Side-chain replacements in an antibody Fv modelled against a FERM domain-containing protein

The surface covered by the binder lay toward the C-terminal end of the target, a FERM domain-containing protein from Macrostomum lignano (the sequence may represent one domain). It comprised a short helix and an adjoining loop, both rich in acidic residues, beside strands bearing hydrophobic side chains. All structures and effects on binding described here were computed, and none was measured.

Target sequence: MFIVVKYGDNKQQLFNPKCLAQALLANIRERCGCSEDDVLDLSDEDGNVKRISKRLDEDPEIVFRDRESLILVKEIKMTSSEGAEERLYMPLLDQLEDDDSFISEFPGIGEL

Starting Fv: VH: QVQLQQSRAELARPGASVKMSCKASGYISPRLLIQWVKQRPGQALEWIGYISVNIGLTKNNQKFKDKATLTADKSSSTAYMQLSSLTSDDSAVYYCARKIRDESYWGQGTTLTVSS VL: DIVLTQSPAILSVTPGDSVSLSCRASQSVRTSLHWYQQRSHESPRLLITYVSSSASGIPSRFSGNGSGTDFTLNINSVETEDFGMYFCQQKKGDNRTFGGGTKLEIK

Computed backbone of the complex, before any changes:
């Protein structure tokens, strides 16, 4: 079983998800050249984030399909106009920087 | 249907400021990215920057960093652009735009005329 | 900034002619080169993304090719609605830039 991670300027790499999520994300960070400060995660092509960054001590293979194509994302924290803390996922695939069709998952947004 | 409705034409004097708007309707995405573009009569397009209306993140062309200020109102799905210290060089049509997959959607443009 | 130079500045043709419009970048933009059409008194319209991918609803007579620094927009059998301005755009650099445009006009 392997997954395909898309990132940067139309790049992609293959990863084995049969390990702890912490180990998978560390391997992705190293091989894709991500900042140490980024909280990484993976999204499907529709913008549904797998949230493996919230389950670092678990084996994430159950959330993936074999040969699934995924988009590398990073979590950012924002303060809403009302002072509430919000979390967003920013795509790290350059083709999606200004593509409004990529939906960053929030609690409840994907349900609407 | 996806629409971008821009505010009406503006007439201003040199040194003034103006604030124009771009309201999105139809499909409202979680990010709601609005691009801003300038076009002087008979000239090429110039990219000013973009704002995510729902997130508040911006990316600006450095040429316009001190000229144009991008803001937004999430509750009305509206992006704003304020142009300051106006000169005759700011006389142009200003467009807002969105890209959704392989389609672009453009507002009708707001004409700014700066005259003494 | 990456400068895009379009040529020719003006292209006079008869409907039915086939034409090619050039866009040259001052440095490599790899495949991040896009084409727009603007008819008189209209907003711009996206034609081609990433060198050769047609935008939705664009007639097949429009095609693009090139890479790196040299790019071409082809219009096979120009129709009367095709007259207007054509701009290339790059999104590789920190600041996105447009070319100066090519005006396609009736001969």

Numbering runs sequentially along each chain, without an antibody scheme, and binder residues are marked VH or VL. Each mutant was built from, and compared with, the best design up to that point, called the incumbent.

The first mutant combined VH L33K in CDR-H1 with VH K99R in CDR-H3. The leucine had rested against target D98, and both old residues had bonded to target D100 through their backbones. The mutant scored above the starting design and became the incumbent. With those bonds preserved, VH K33 reached the backbone of target E97, while VH R99 bonded to the backbone of target Q95 and lay against D99. VH Q35 also gained a hydrogen bond to target D98. Added polar contacts probably suited this acidic stretch, although neither replacement could be credited alone.

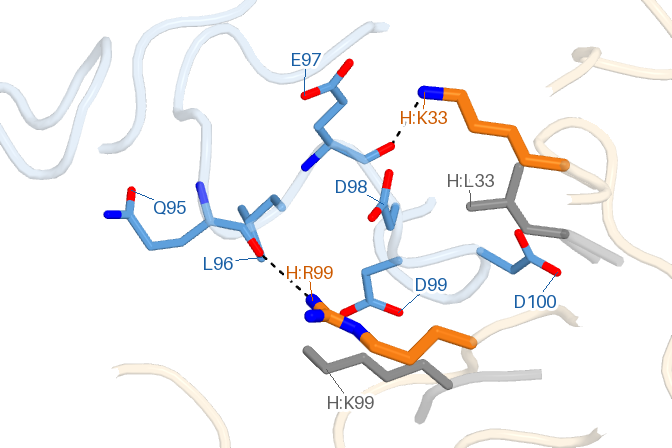
VH K99R and L33K beside target residues Q95 to D100, with old side chains in gray, new ones in orange and target residues in blue. Throughout, dashed lines are the polar contacts of just the one model drawn; some don't hold up in repeat predictions, and the text doesn't count them.

VH R98S was then paired with VL K92V. The CDR-H3 arginine had formed a salt bridge with target D100, and the CDR-L3 lysine had leaned on target D9. The predicted effect was strongly negative, and the Fv could not be placed reliably. Removing two positive charges facing aspartates was a plausible cause.

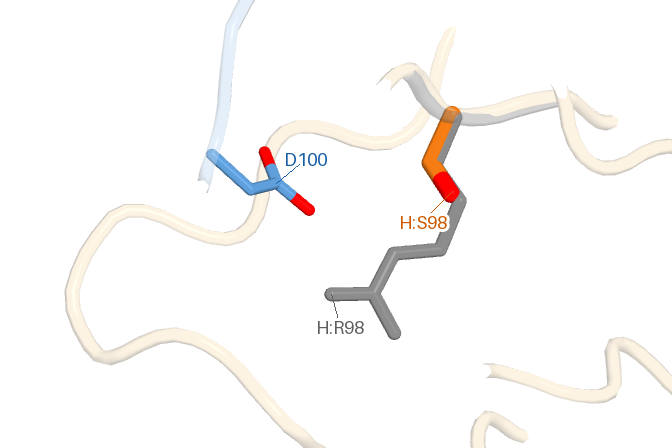
VH R98S near target D100, with the mutant superimposed on the earlier design's pose.

Two CDR-H1 replacements, VH L32M and Q35N, altered a leucine that only grazed target D100 and a glutamine hydrogen-bonded to target D98. Together they were predicted to diminish binding greatly, and no dependable complex emerged. The shorter asparagine may have fallen short of the aspartate, but the methionine could also have disturbed the loop.

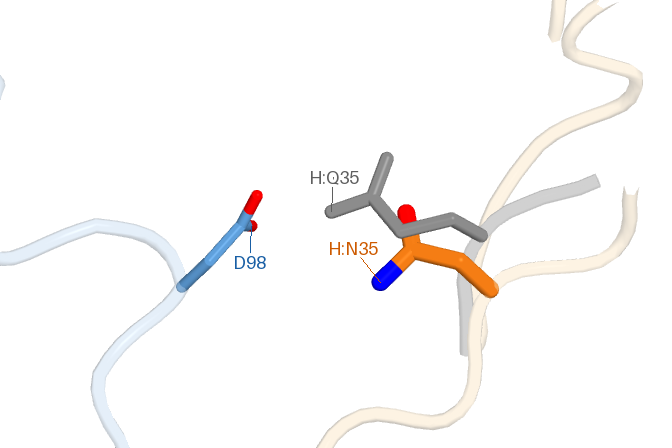
VH Q35N shown with target D98.

Another mutant joined VH S29E to VH R98S. The CDR-H1 serine had bonded to the backbone of target D100, whose side chain paired with the arginine. It scored far below the incumbent, with its binding position unresolved. Placing an acid near target D100 while removing its positive partner probably made the local electrostatics unfavorable.

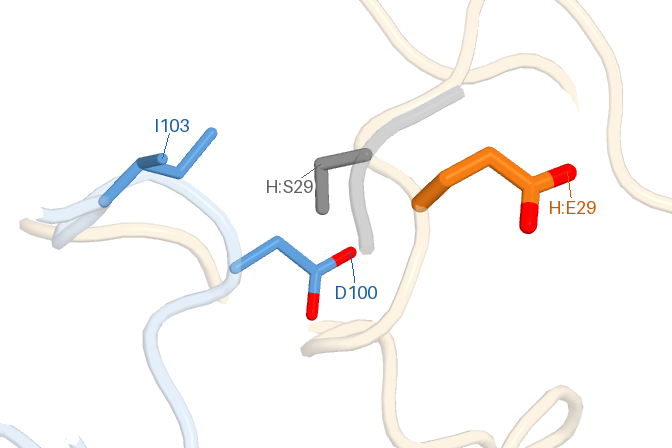
VH S29E near target D100 and I103, with the mutant overlaid on the earlier design's pose.

VH I100L and VL R96K were tested together. The CDR-H3 isoleucine had made only light contact with target D99, D100 and S101, whereas the CDR-L3 arginine had bridged target E97 and D98. Although conservative, the pair was expected to hurt binding severely and yielded no trustworthy arrangement. Lysine may not reproduce the way a broad guanidinium group spans neighboring carboxylates, though the leucine's share remained unknown.

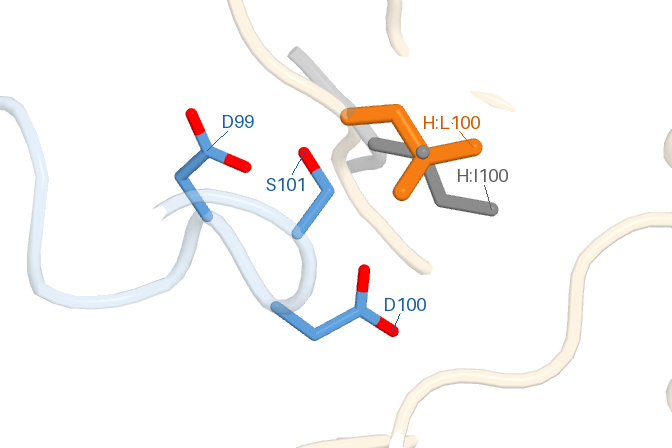
VH I100L beside target D99, D100 and S101.

Next, VH P30R accompanied VL R96T. The CDR-H1 proline had brushed target L88 and I103, and the arginine had held salt bridges to target E97 and D98. The predicted effect was negative and large, again leaving the docking uncertain. Threonine could not supply those salt bridges, but this pair alone could not assign the cause.

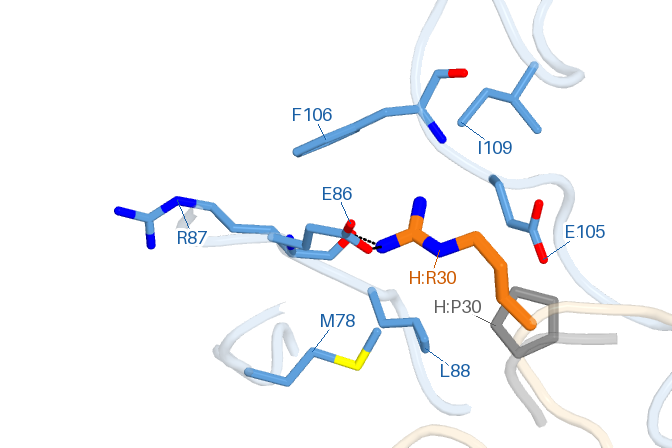
VH P30R among target M78, E86, R87, L88, E105, F106 and I109.

VH P30R was also made by itself, replacing the same proline at the fringe of target L88 and I103. It scored level with the incumbent and was not retained. The arginine bonded to the backbone of target S104 without finding an acidic partner, while VH K33 lost its backbone bond to target D100. This tolerance pointed to VL R96T as the likelier liability in the preceding pair.

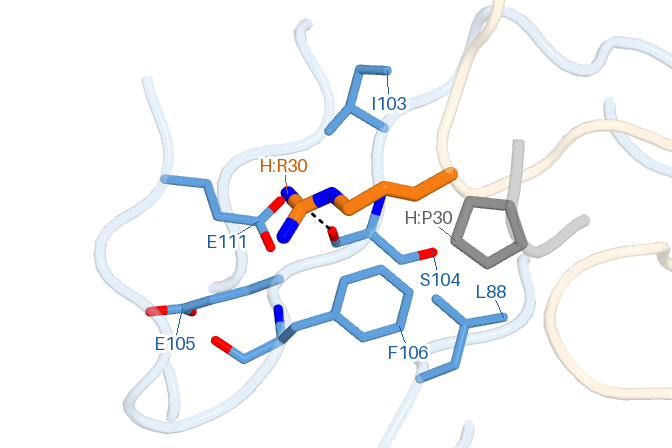
VH P30R with target L88, I103, S104, E105, F106 and E111.

VH K33Q was combined with VH R101K in CDR-H3. The old lysine had bonded to the target's E97 backbone and, through its own backbone, to target D100; the arginine's backbone had bonded to target D99. The pair was predicted to boost binding and was carried forward. All those bonds persisted, VH Q33 added one to target D98, and VH Y27 and P30 settled against target S101 and I103, respectively. The glutamine's extra bond offered a possible explanation, although the replacements were not separated here.

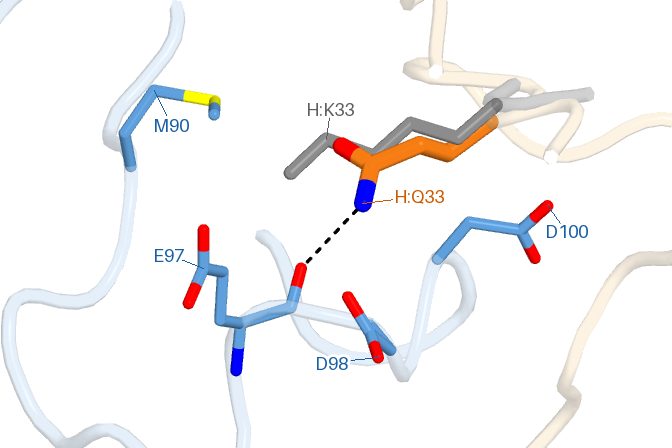
VH K33Q near target M90, E97, D98 and D100.

The single replacement VL R96L removed the arginine that bridged target E97 and D98. This mutant scored below the new incumbent. Leucine made no lasting contact with the target, and VH Q35 lost its bond to target D98. VH R99 formed a salt bridge with that aspartate, but apparently could not make up for the missing arginine.

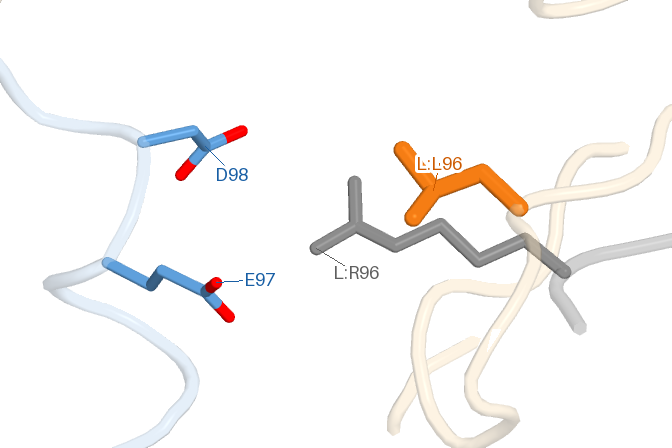
VL R96L facing target E97 and D98.

VH I100T and VL S32N changed two peripheral residues: the isoleucine skimming target D99 to S101, and a CDR-L1 serine just reaching target D9. The predicted effect was neutral, so the incumbent stood. Threonine nestled against target S101, and asparagine stayed marginal. Small gains elsewhere seemed to offset losses, which included the contact between VH Y27 and target S101.

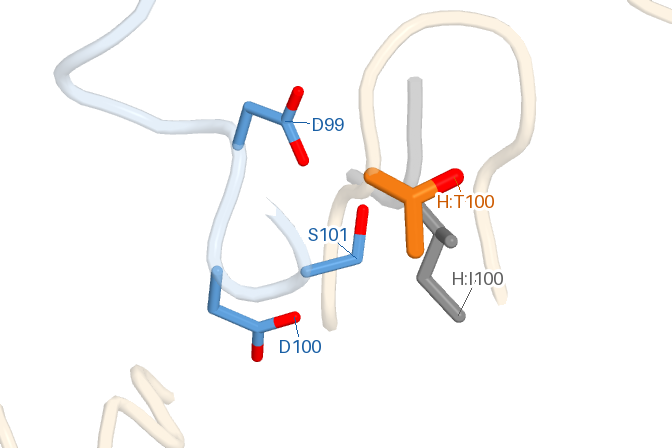
VH I100T alongside target D99, D100 and S101.

The same lightly engaged isoleucine was replaced in VH I100Y, together with VL Y50A. The CDR-L2 tyrosine had lain against target Q95 and bonded to the backbones of target D94 and Q95. The combination was expected to hurt binding substantially. VH Y100 met target S101, but VL A50 had no persistent partner, and VH Q33 lost its backbone bond to target D100. Losing the tyrosine's hold on the helix was a likely cause, although added bulk in CDR-H3 may have contributed.

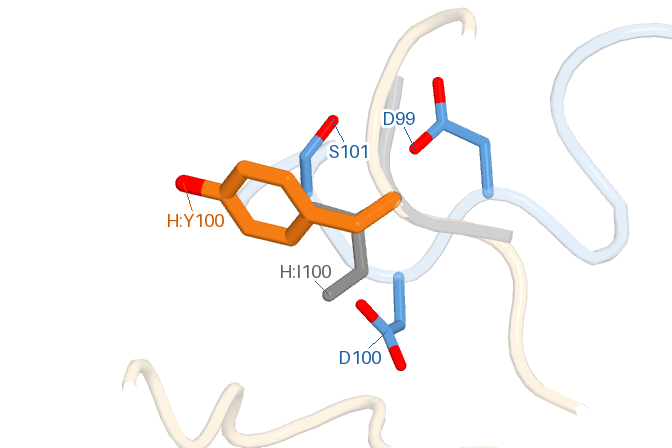
VH I100Y next to target D99, D100 and S101.

VH P30R was revisited in the incumbent carrying VH Q33 and K101, where the proline rested on target I103. This time it scored above its parent and became the incumbent. The arginine formed salt bridges with target E86 and E105 and bonded to the backbone of target R87, while neighboring VH R31 gained contact with target L88 and I103. The intervening replacements may have positioned the loop so that arginine could reach the glutamates, making its value dependent on context.

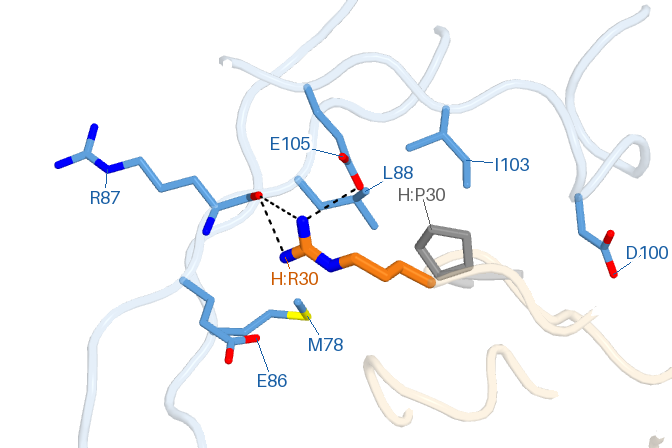
VH P30R amid target M78, E86, R87, L88, D100, I103 and E105.

VH S52I enlarged a CDR-H2 residue that had no consistent contact with the target. It was predicted to leave binding essentially unchanged and was not adopted. Isoleucine reached target M90, but VH R30 lost its salt bridge to target E105, and VH R31 withdrew from target D100 and I103. The hydrophobic gain was perhaps cancelled by these losses.

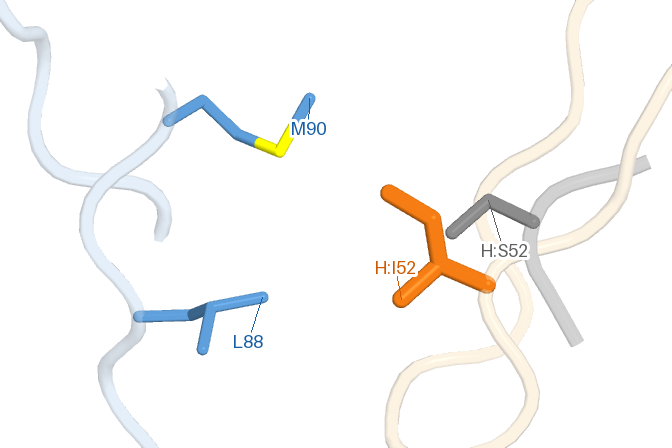
VH S52I beside target L88 and M90.

VH R30G removed the side chain engaging target E86, R87 and E105. The predicted effect was negative. Glycine came only within glancing range of target D100 and I103, and nearby VH Y27, S29 and R31 each lost contact with a target residue. The missing salt bridges, possibly compounded by a more flexible loop, could account for the decline.

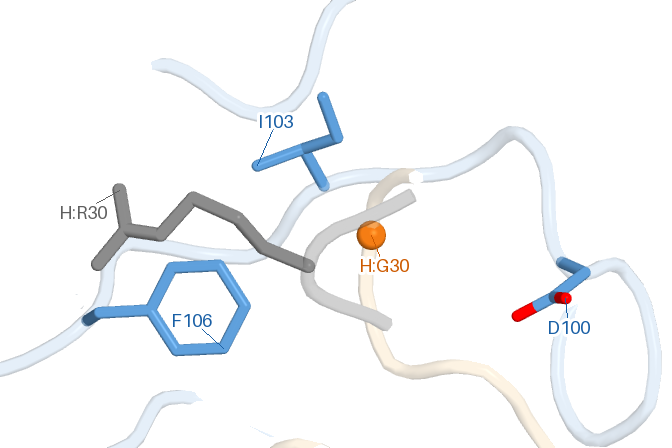
VH R30G near target D100, I103 and F106, with the previous binder superimposed on the new pose.

VH Q33K restored lysine in place of the glutamine bonded to target D98 and, through its backbone, to target D100. The reversion was predicted to diminish binding. Lysine kept the latter bond but turned to the backbone of target E97 instead of D98, and VH R30 lost its bridge to target E105. Hydrogen-bond geometry thus appeared to matter more here than positive charge, supporting a role for glutamine in the earlier gain.

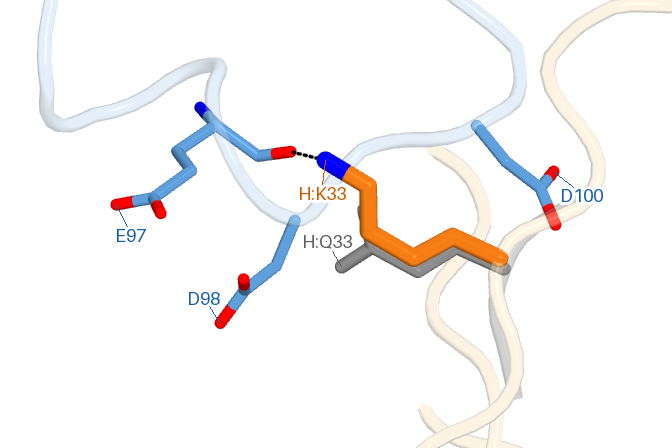
VH Q33K with target E97, D98 and D100.

VH Y50F was paired with VL R30D. The CDR-H2 tyrosine had both contacted and hydrogen-bonded to target E97, and the CDR-L1 arginine had formed a salt bridge with target D9. The mutant scored below the incumbent. Phenylalanine kept the ring contact without the hydrogen bond, and the new aspartate sat close to the like charge of target D9. Either change could have been responsible.

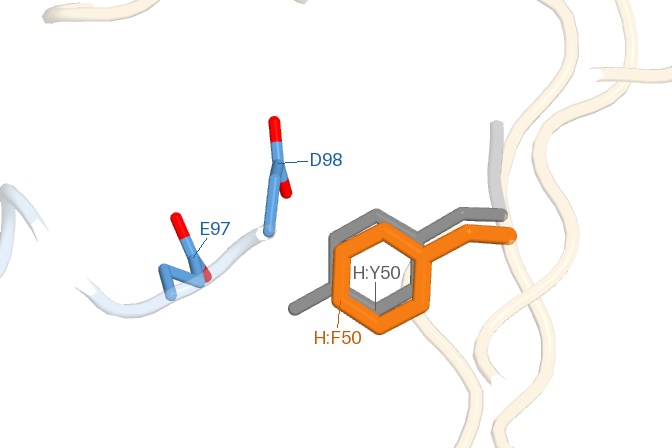
VH Y50F beside target E97 and D98.

VH R98K exchanged the arginine paired with target D100 for another basic residue. It was expected to hurt binding. Lysine retained the salt bridge, so the local contacts did not explain the result. Lost interactions of VH Y27, R30 and R31 with target S101, E105 and P91, respectively, suggested a subtle shift in CDR-H1.

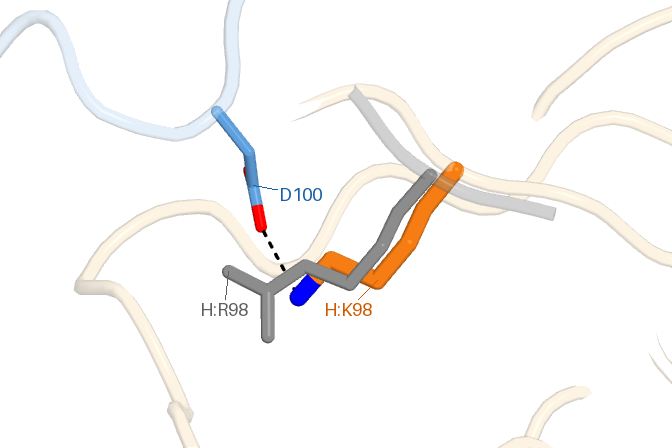
VH R98K facing target D100.

VH S29D replaced the serine bonded to the backbone of target D100. The predicted effect was sharply negative. The bond disappeared, the new carboxylate lay close to that of target D100, and VH R31 lost contact with target L88 and D100. Charge repulsion was the likely reason, consistent with the earlier mutant containing VH S29E.

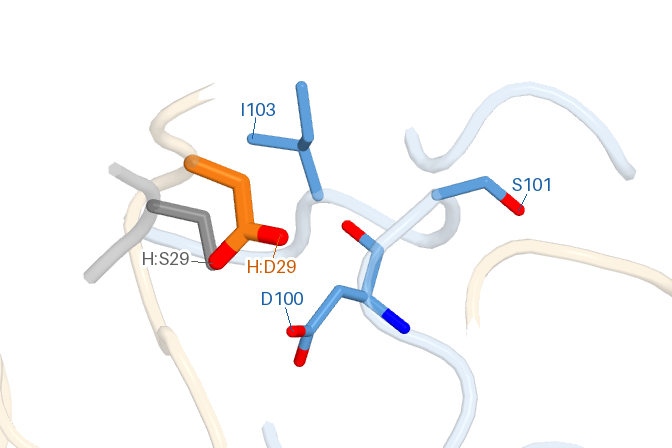
VH S29D near target D100, S101 and I103.

The best design overall carried VH P30R, L33Q, K99R and R101K, with VL unchanged. It scored far above the starting Fv, and its interface was predicted with moderate confidence.

Final Fv: VH: QVQLQQSRAELARPGASVKMSCKASGYISRRLQIQWVKQRPGQALEWIGYISVNIGLTKNNQKFKDKATLTADKSSSTAYMQLSSLTSDDSAVYYCARRIKDESYWGQGTTLTVSS VL: DIVLTQSPAILSVTPGDSVSLSCRASQSVRTSLHWYQQRSHESPRLLITYVSSSASGIPSRFSGNGSGTDFTLNINSVETEDFGMYFCQQKKGDNRTFGGGTKLEIK

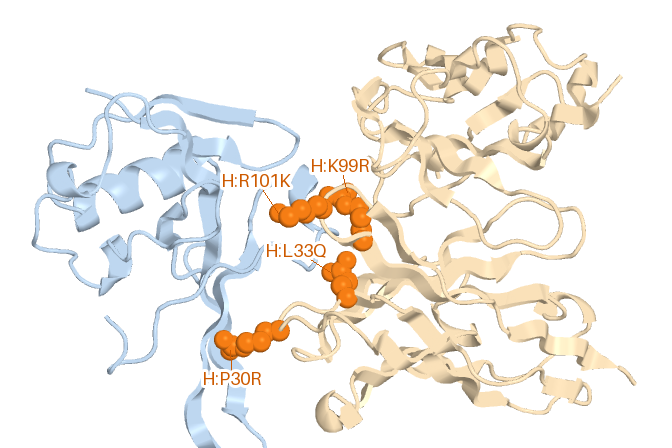
The whole final complex, with the target in pale blue, the binder in pale orange and side chains differing from the start as orange spheres.

Taken together, the predictions favored a binder that met the target's acidic residues with well-placed basic and polar side chains. Arginine was preferred at VL 96 for target E97 and D98, at VH 98 for target D100 and, in the improved background, at VH 30 for target E86 and E105. Glutamine at VH 33 and serine at VH 29 supplied favored neutral hydrogen bonds. VH R31, never varied, lay against target L88, M90 and P91 while bonding to the backbone between target L96 and F102. Evidence for VH Q35 and R99, the tyrosines at position 50 of both chains, and VL R30 and K92 near target D9 came only from paired replacements.

The predictions disfavored acidic side chains near target D100, and probably near target D9, as well as removal of the salt-bridging arginines. Extra hydrophobic contact at VH 52 brought no net gain. Positive charge alone was not enough, since lysine scored below glutamine at VH 33 and below arginine at VH 98.